# Editing a nanobody against a putative Se/S carrier-like protein

The target is a putative Se/S carrier protein-like domain-containing protein, and the sequence used here may be a single domain of it.

Target sequence: MKKEYVLAFSSFYKASYAQEKLAEHGMRAAVRKLPPELMKSCGYALYLVTSSIQSAADILEKNEIDFRGAYEIGDTGGKNVYRRVL

Starting nanobody: QVQLVESGGGLVQAGGSLRLSCAASGSIFRINAMGWYRQAPGKQRELVAAITDSGRIEYGDFVKGRFTISRGNAKNTVYLQMNSLSVEDTAVYYCAAGIEERDGILTQYWGQGTQVTVSS

Predicted starting complex, target first:
Amino acid sequence: MKKEYVLAFSSFYKASYAQEKLAEHGMRAAVRKLPPELMKSCGYALYLVTSSIQSAADILEKNEIDFRGAYEIGDTGGKNVYRRVL
Amino acid sequence: QVQLVESGGGLVQAGGSLRLSCAASGSIFRINAMGWYRQAPGKQRELVAAITDSGRIEYGDFVKGRFTISRGNAKNTVYLQMNSLSVEDTAVYYCAAGIEERDGILTQYWGQGTQVTVSS
Repeated sequence: MKKEYVLAFSSFYKASYAQEKLAEHGMRAAVRKLPPELMKSCGYALYLVTSSIQSAADILEKNEIDFRGAYEIGDTGGKNVYRRVL
Repeated sequence: QVQLVESGGGLVQAGGSLRLSCAASGSIFRINAMGWYRQAPGKQRELVAAITDSGRIEYGDFVKGRFTISRGNAKNTVYLQMNSLSVEDTAVYYCAAGIEERDGILTQYWGQGTQVTVSS
């Protein structure tokens, strides 16, 4: 089952490089500015719909791309909620 | 539950100023950040300004120094000073907050929005 995730990065270059590497493995993702109200610091987000966030994380690790965290996006009572999964 | 209440919207002449306010109330464990978004008819909602609990500020590219976000002493209130308004600033302005719950889940809250209308 596919779910929506956000991967948080400290820079645009890291997020863009991650996007390129995920695309090489058939994983489409979108780079956006990280919503500041969701995180304590500015950064960049990679939005991804996948059945395996671990597969995405493994690809990034193999390519030496670090990220601050991965969050599953859900809906509770009509509100977006974010649960850290990595 | 958390509620965000906006105030300060209205009708203003081009070149004029408005000050928006937003207060968060309810059972709040920790506010990560608060800010403002806007949505004009036929356009997507876009970031106007945000301020984090540490005081870091981010503005949307279109702001170009015309707007200033600030935070109240209690950190549960934010203000948006809007100067040099133009017709392109006409939109519904929404307060938003990212709130960490006690179980670690981050929840995004939205206000109902306040209309800002700039006439030429």

Residues are numbered sequentially along each chain, not by an antibody scheme. The site has two parts. One runs from target K33 to G43 and includes a short helix made of P36, E37 and L38. The other centers on a strand running from K79 to R83.

The starting nanobody meets the first part with CDR1, CDR2 and nearby framework residues, while CDR3 lies along the strand and also reaches the helix. Each candidate adds one script-chosen edit to the best design so far. The structures, and every verdict of stronger, weaker or unchanged binding, are computed rather than measured.

## CDR3 between helix and strand

The first candidate is L106->I, at a CDR3 position whose backbone hydrogen-bonds to that of target Y82. Set against the starting design, its predicted binding is superior, and the edit is carried forward.

I106 keeps the backbone bond and adds packing against target L38. Elsewhere, binder S54 and G104 gain hydrogen bonds to the backbones of target K40 and R84 respectively, and binder Q108 settles against target E37. Isoleucine branches close to the backbone and favors extended conformations, so it may steady the strand pairing while offering L38 a better hydrophobic surface.

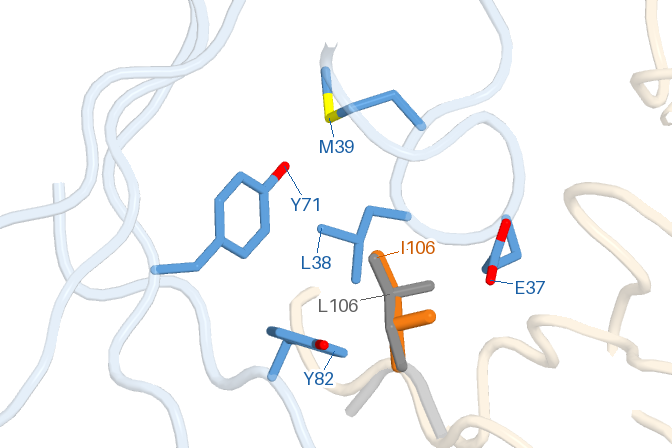
L106->I near target L38 and Y82, with the old side chain in gray, the new one in orange and target residues in blue. These views use one predicted model apiece and draw its polar contacts as dashes; the text counts only contacts that most of the models share.

Next, G98->E puts an acidic side chain on a CDR3 glycine that now only grazes target E37. The computed binding call is a large loss. No reliable bound arrangement emerges, so there are no new contacts to read. Repulsion from E37 is possible, as is a simple lack of room.

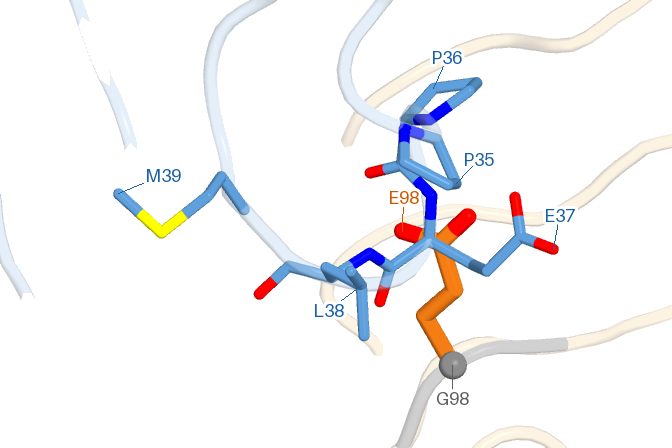
G98->E overlaid on the earlier design's pose, with target P35 through M39.

G98->H tries a mostly neutral ring at the same spot on the edge of target E37. Predicted affinity declines sharply, and the nanobody cannot be placed with confidence. That argues against negative charge as the whole explanation at this position.

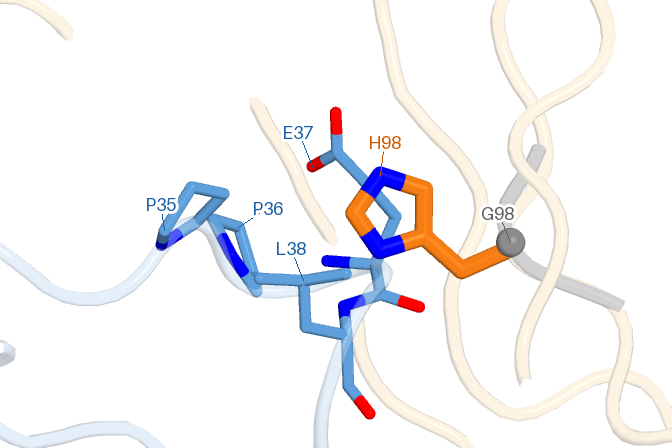
G98->H overlaid on the earlier design's pose, with target P35 through L38.

G104->A adds a methyl group to another CDR3 glycine, the one whose backbone pairs with target R84. This candidate is expected to bind far less strongly than the best design so far, and its position on the target is uncertain. Such a response to so small an addition suggests either very tight space or a backbone bend that glycine makes most easily.

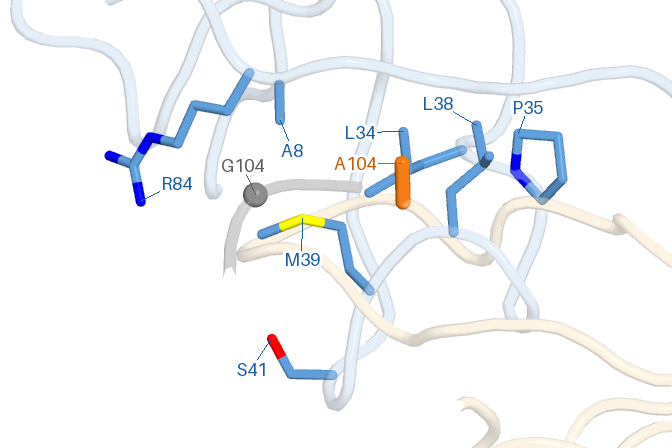
G104->A on the earlier design's pose, with target residues including L38, M39 and R84.

With G98->Y, a large aromatic residue replaces the glycine that brushes target E37. Next to the best design so far, it binds much worse in the prediction, with no dependable complex. Acid, imidazole and phenol side chains fare alike here, which points to added bulk or lost backbone freedom.

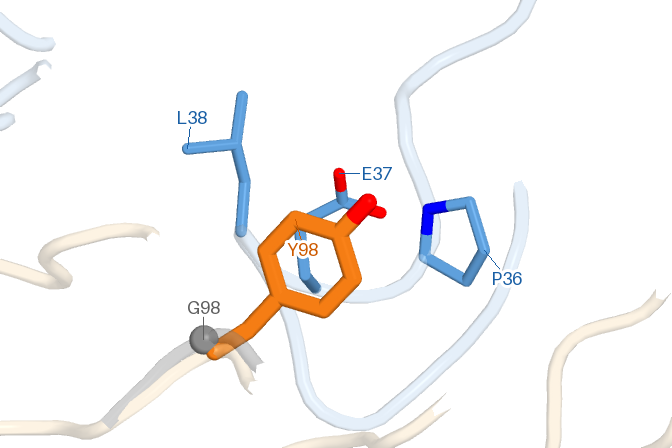
G98->Y on the earlier design's pose, beside target P36, E37 and L38.

## CDR2 and CDR1 around P36 and K40

A50->V enlarges a CDR2 alanine that rests against target P36. When modeled, the edit appears to impair binding severely, leaving the bound geometry unresolved. Proline is a reasonable partner for a nonpolar side chain, but alanine may already fill the gap, so valine's extra methyl groups could hold the surfaces apart.

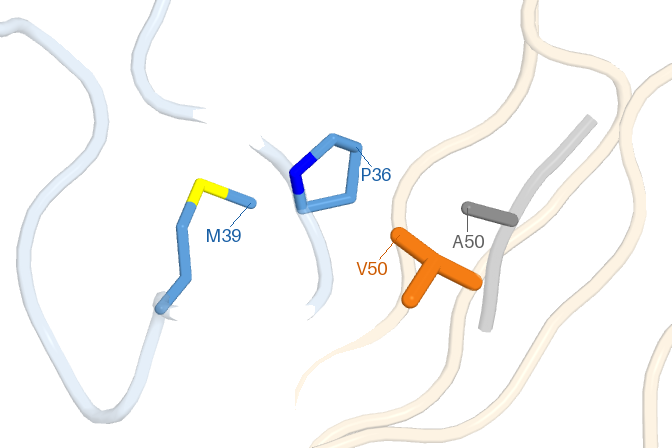
A50->V with target P36 and M39.

R30->K swaps one positive residue for another in CDR1, close to the likewise positive target K40. Its predicted binding is about the same as that of the best design so far, so R30 stays.

Lysine leaves the like charges side by side, which may be why little changes. The hydrogen bonds from binder S54 and G104 disappear, suggesting that neither is essential.

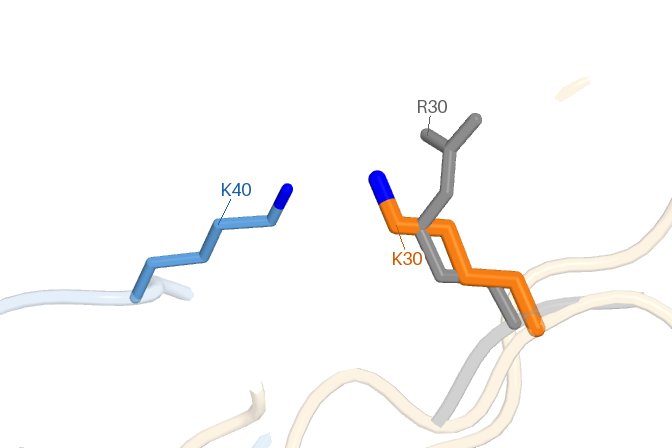
R30->K beside target K40.

## Along CDR3

Q108->D alters a well-connected residue. Binder Q108 hydrogen-bonds to target E37 and N80, lies against E37, and also pairs with N80 backbone to backbone. The predicted result is a heavy loss of binding, without a trustworthy structure to inspect. Aspartate is probably too short to reproduce the side-chain bonds, and it brings a negative charge toward E37 in place of a hydrogen-bond donor.

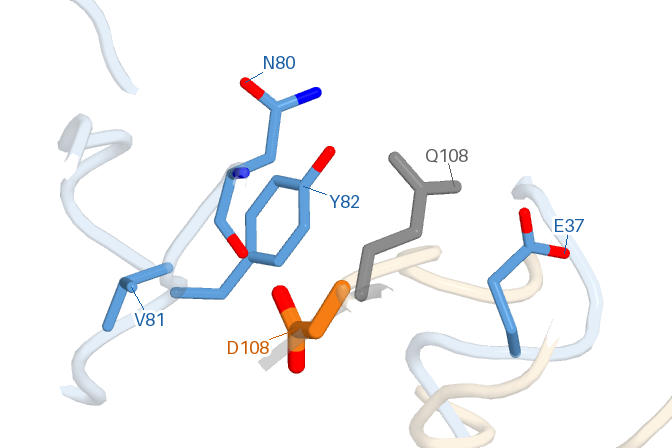
Q108->D overlaid on the earlier design's pose, with target E37, N80, V81 and Y82.

E100->D shortens an acidic CDR3 residue that has only glancing contact with target K40. Computed affinity holds roughly steady, and E100 is retained. D100 has no consistent partner on the target, while binder N32 gains a hydrogen bond to the backbone of target E37. The original brush with K40 seems to contribute little.

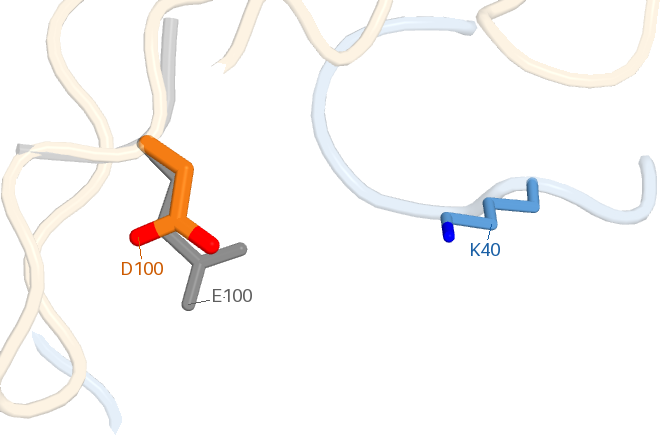
E100->D with target K40.

G104->Y places an aromatic ring on the glycine that shares a backbone bond with target R84. The candidate is predicted to bind much more weakly than the best design so far, and no convincing placement is found. Since alanine and tyrosine are both costly, the loop likely depends on the flexibility or tiny size of glycine.

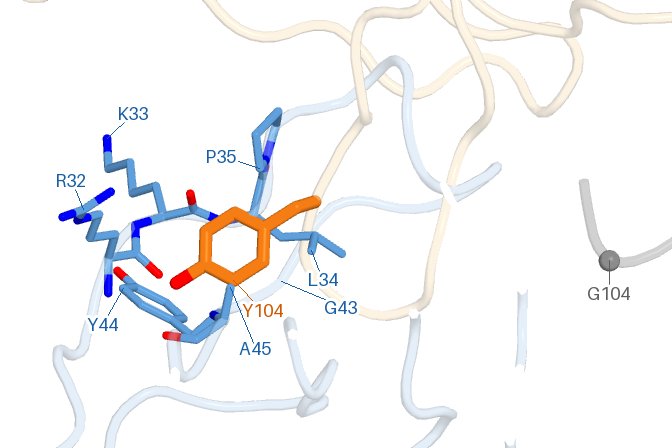
G104->Y on the earlier design's pose, with target R32 through P35 and G43 through A45.

Q108->R puts a long, positive side chain in place of the glutamine that bonds to target E37 and N80. Compared with the best design so far, it is predicted to bind far better, and the edit is carried forward alongside I106.

R108 forms a salt bridge with target E37 and still lies against it. It gives up the side-chain bond to N80 but keeps the backbone one. Binder N32 now touches E37 and bonds to its backbone, and binder E58 meets target M39. The S54 and G104 hydrogen bonds go, as does the contact between binder T107 and target V81.

Charge pairing is the likeliest reason for the gain. Opposite E37, the predictions put positive arginine first, neutral glutamine second and negative aspartate last.

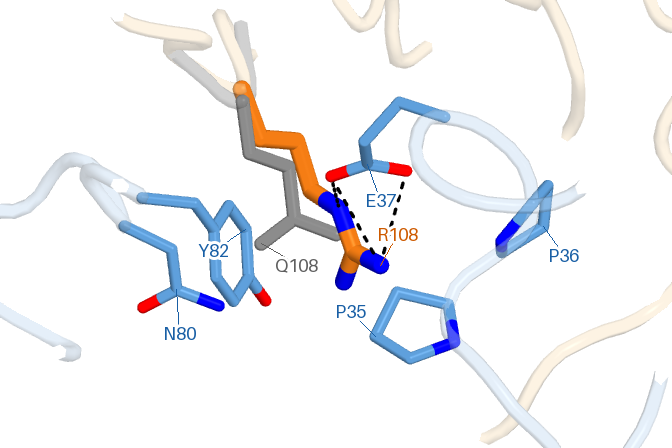
Q108->R with target residues including E37, N80 and Y82.

## The surroundings of target E37

A33->L enlarges a CDR1 alanine nestled against target P36 and E37. In the model, this appears to damage binding badly, and the complex is too uncertain to interpret. As at binder position 50, the helix may sit too close to admit a branched side chain.

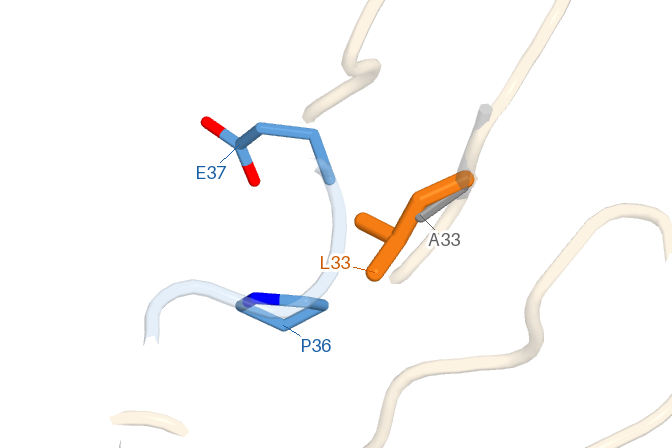
A33->L overlaid on the earlier design's pose, beside target P36 and E37.

Next door, N32->F replaces the asparagine that touches target E37 and hydrogen-bonds to its backbone. Against the best design so far, predicted binding is far inferior, with no well-defined docking. Phenylalanine's side chain cannot make that bond, and its ring may crowd a polar spot.

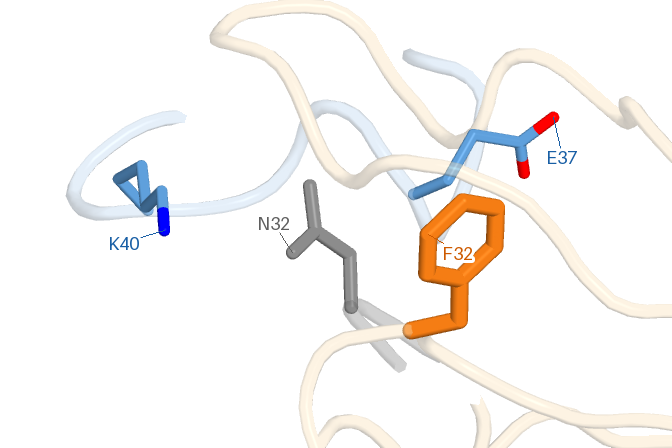
N32->F on the earlier design's pose, with target E37 and K40.

G98->R brings a positive charge to the CDR3 glycine that skims target E37. The computed call is a large loss of binding, and no reliable arrangement emerges. The charge that suits position 108 does not help here. Negative, positive and aromatic replacements all do poorly, so space or backbone shape probably matters more than charge.

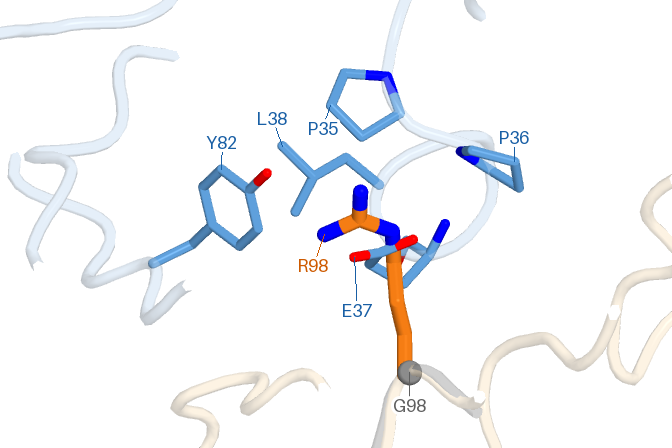
G98->R on the earlier design's pose, with target P35 through L38 and Y82.

## CDR3 against the target strand

Y109->Q replaces a binder tyrosine that leans on target K79. Predicted affinity falls steeply.

Q109 still lies against K79 and even adds a hydrogen bond to it. Binder Y37 gains a bond to target E37, and binder T52 touches target K40 and bonds to its backbone. Meanwhile, binder N32 loses its hold on E37, and binder E58 leaves target M39. These mixed changes do not clearly explain so large a drop, though a broad ring may cover lysine's hydrocarbon stem better than glutamine can.

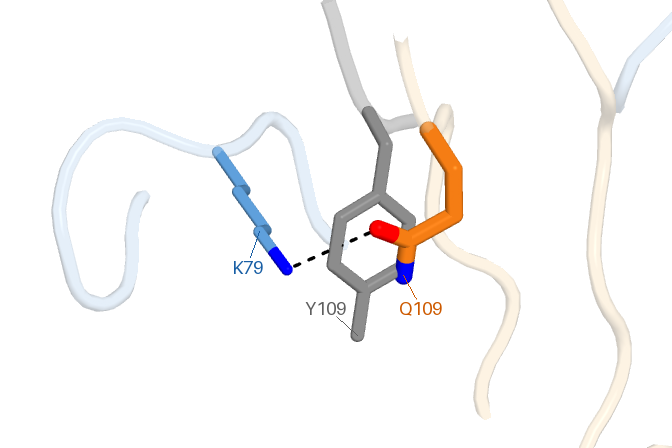
Y109->Q beside target K79.

I106->L restores the original leucine, now with R108 present. The isoleucine it replaces touches target E37, L38 and Y82 and pairs with the Y82 backbone. This candidate is expected to bind far less strongly than the best design so far, so I106 stays.

Leucine keeps the backbone bond and the contacts with E37 and L38, but loses the packing against Y82. Binder G104 regains its bond to target R84, evidently without making up the difference. Isoleucine is preferred with either glutamine or arginine at 108, which suggests that its shape suits this spot between helix and strand.

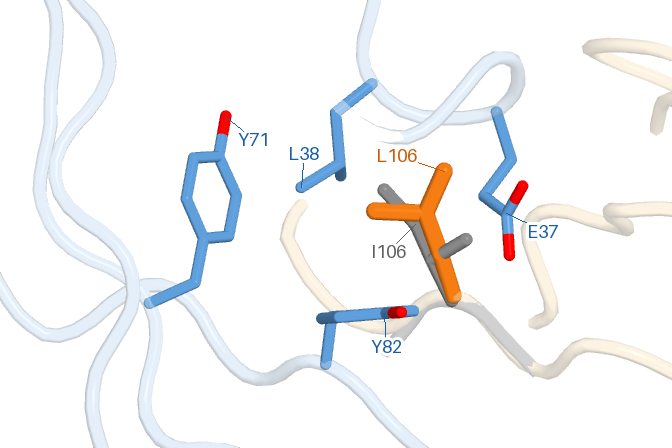
I106->L with target E37, L38, Y71 and Y82.

## The whole interface

The best design overall carries L106->I/Q108->R. It is predicted to bind far better than the starting nanobody, and its interface is modeled with confidence.

Final sequence: QVQLVESGGGLVQAGGSLRLSCAASGSIFRINAMGWYRQAPGKQRELVAAITDSGRIEYGDFVKGRFTISRGNAKNTVYLQMNSLSVEDTAVYYCAAGIEERDGIITRYWGQGTQVTVSS

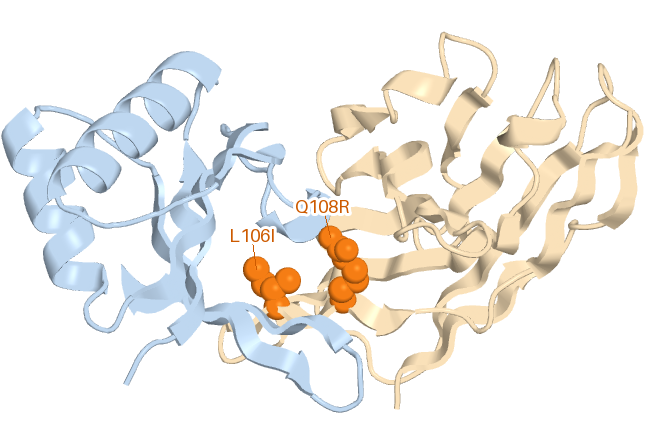
The final complex, with the target in pale blue, the binder in pale orange and the side chains changed by L106->I/Q108->R as orange spheres.

The predictions favor a binder built around target E37 and the nearby strand. Arginine at binder position 108 supplies the opposite charge, isoleucine at 106 fits against target L38 and Y82, and both pair their backbones with the strand. Tyrosine is preferred to glutamine at 109, against target K79, and asparagine to phenylalanine at 32, beside the E37 backbone. Binder R56, E58, I105 and T107 also make contacts, including a salt bridge from E58 to target K33, but no candidate tests them.

Conservative edits at binder positions 30 and 100 make little predicted difference. What the predictions disfavor is an acid at 108, leucine at 106, and added bulk where the nanobody is small. They favor keeping alanine at 33 and 50, against the target helix, and glycine at 98 and 104 in CDR3.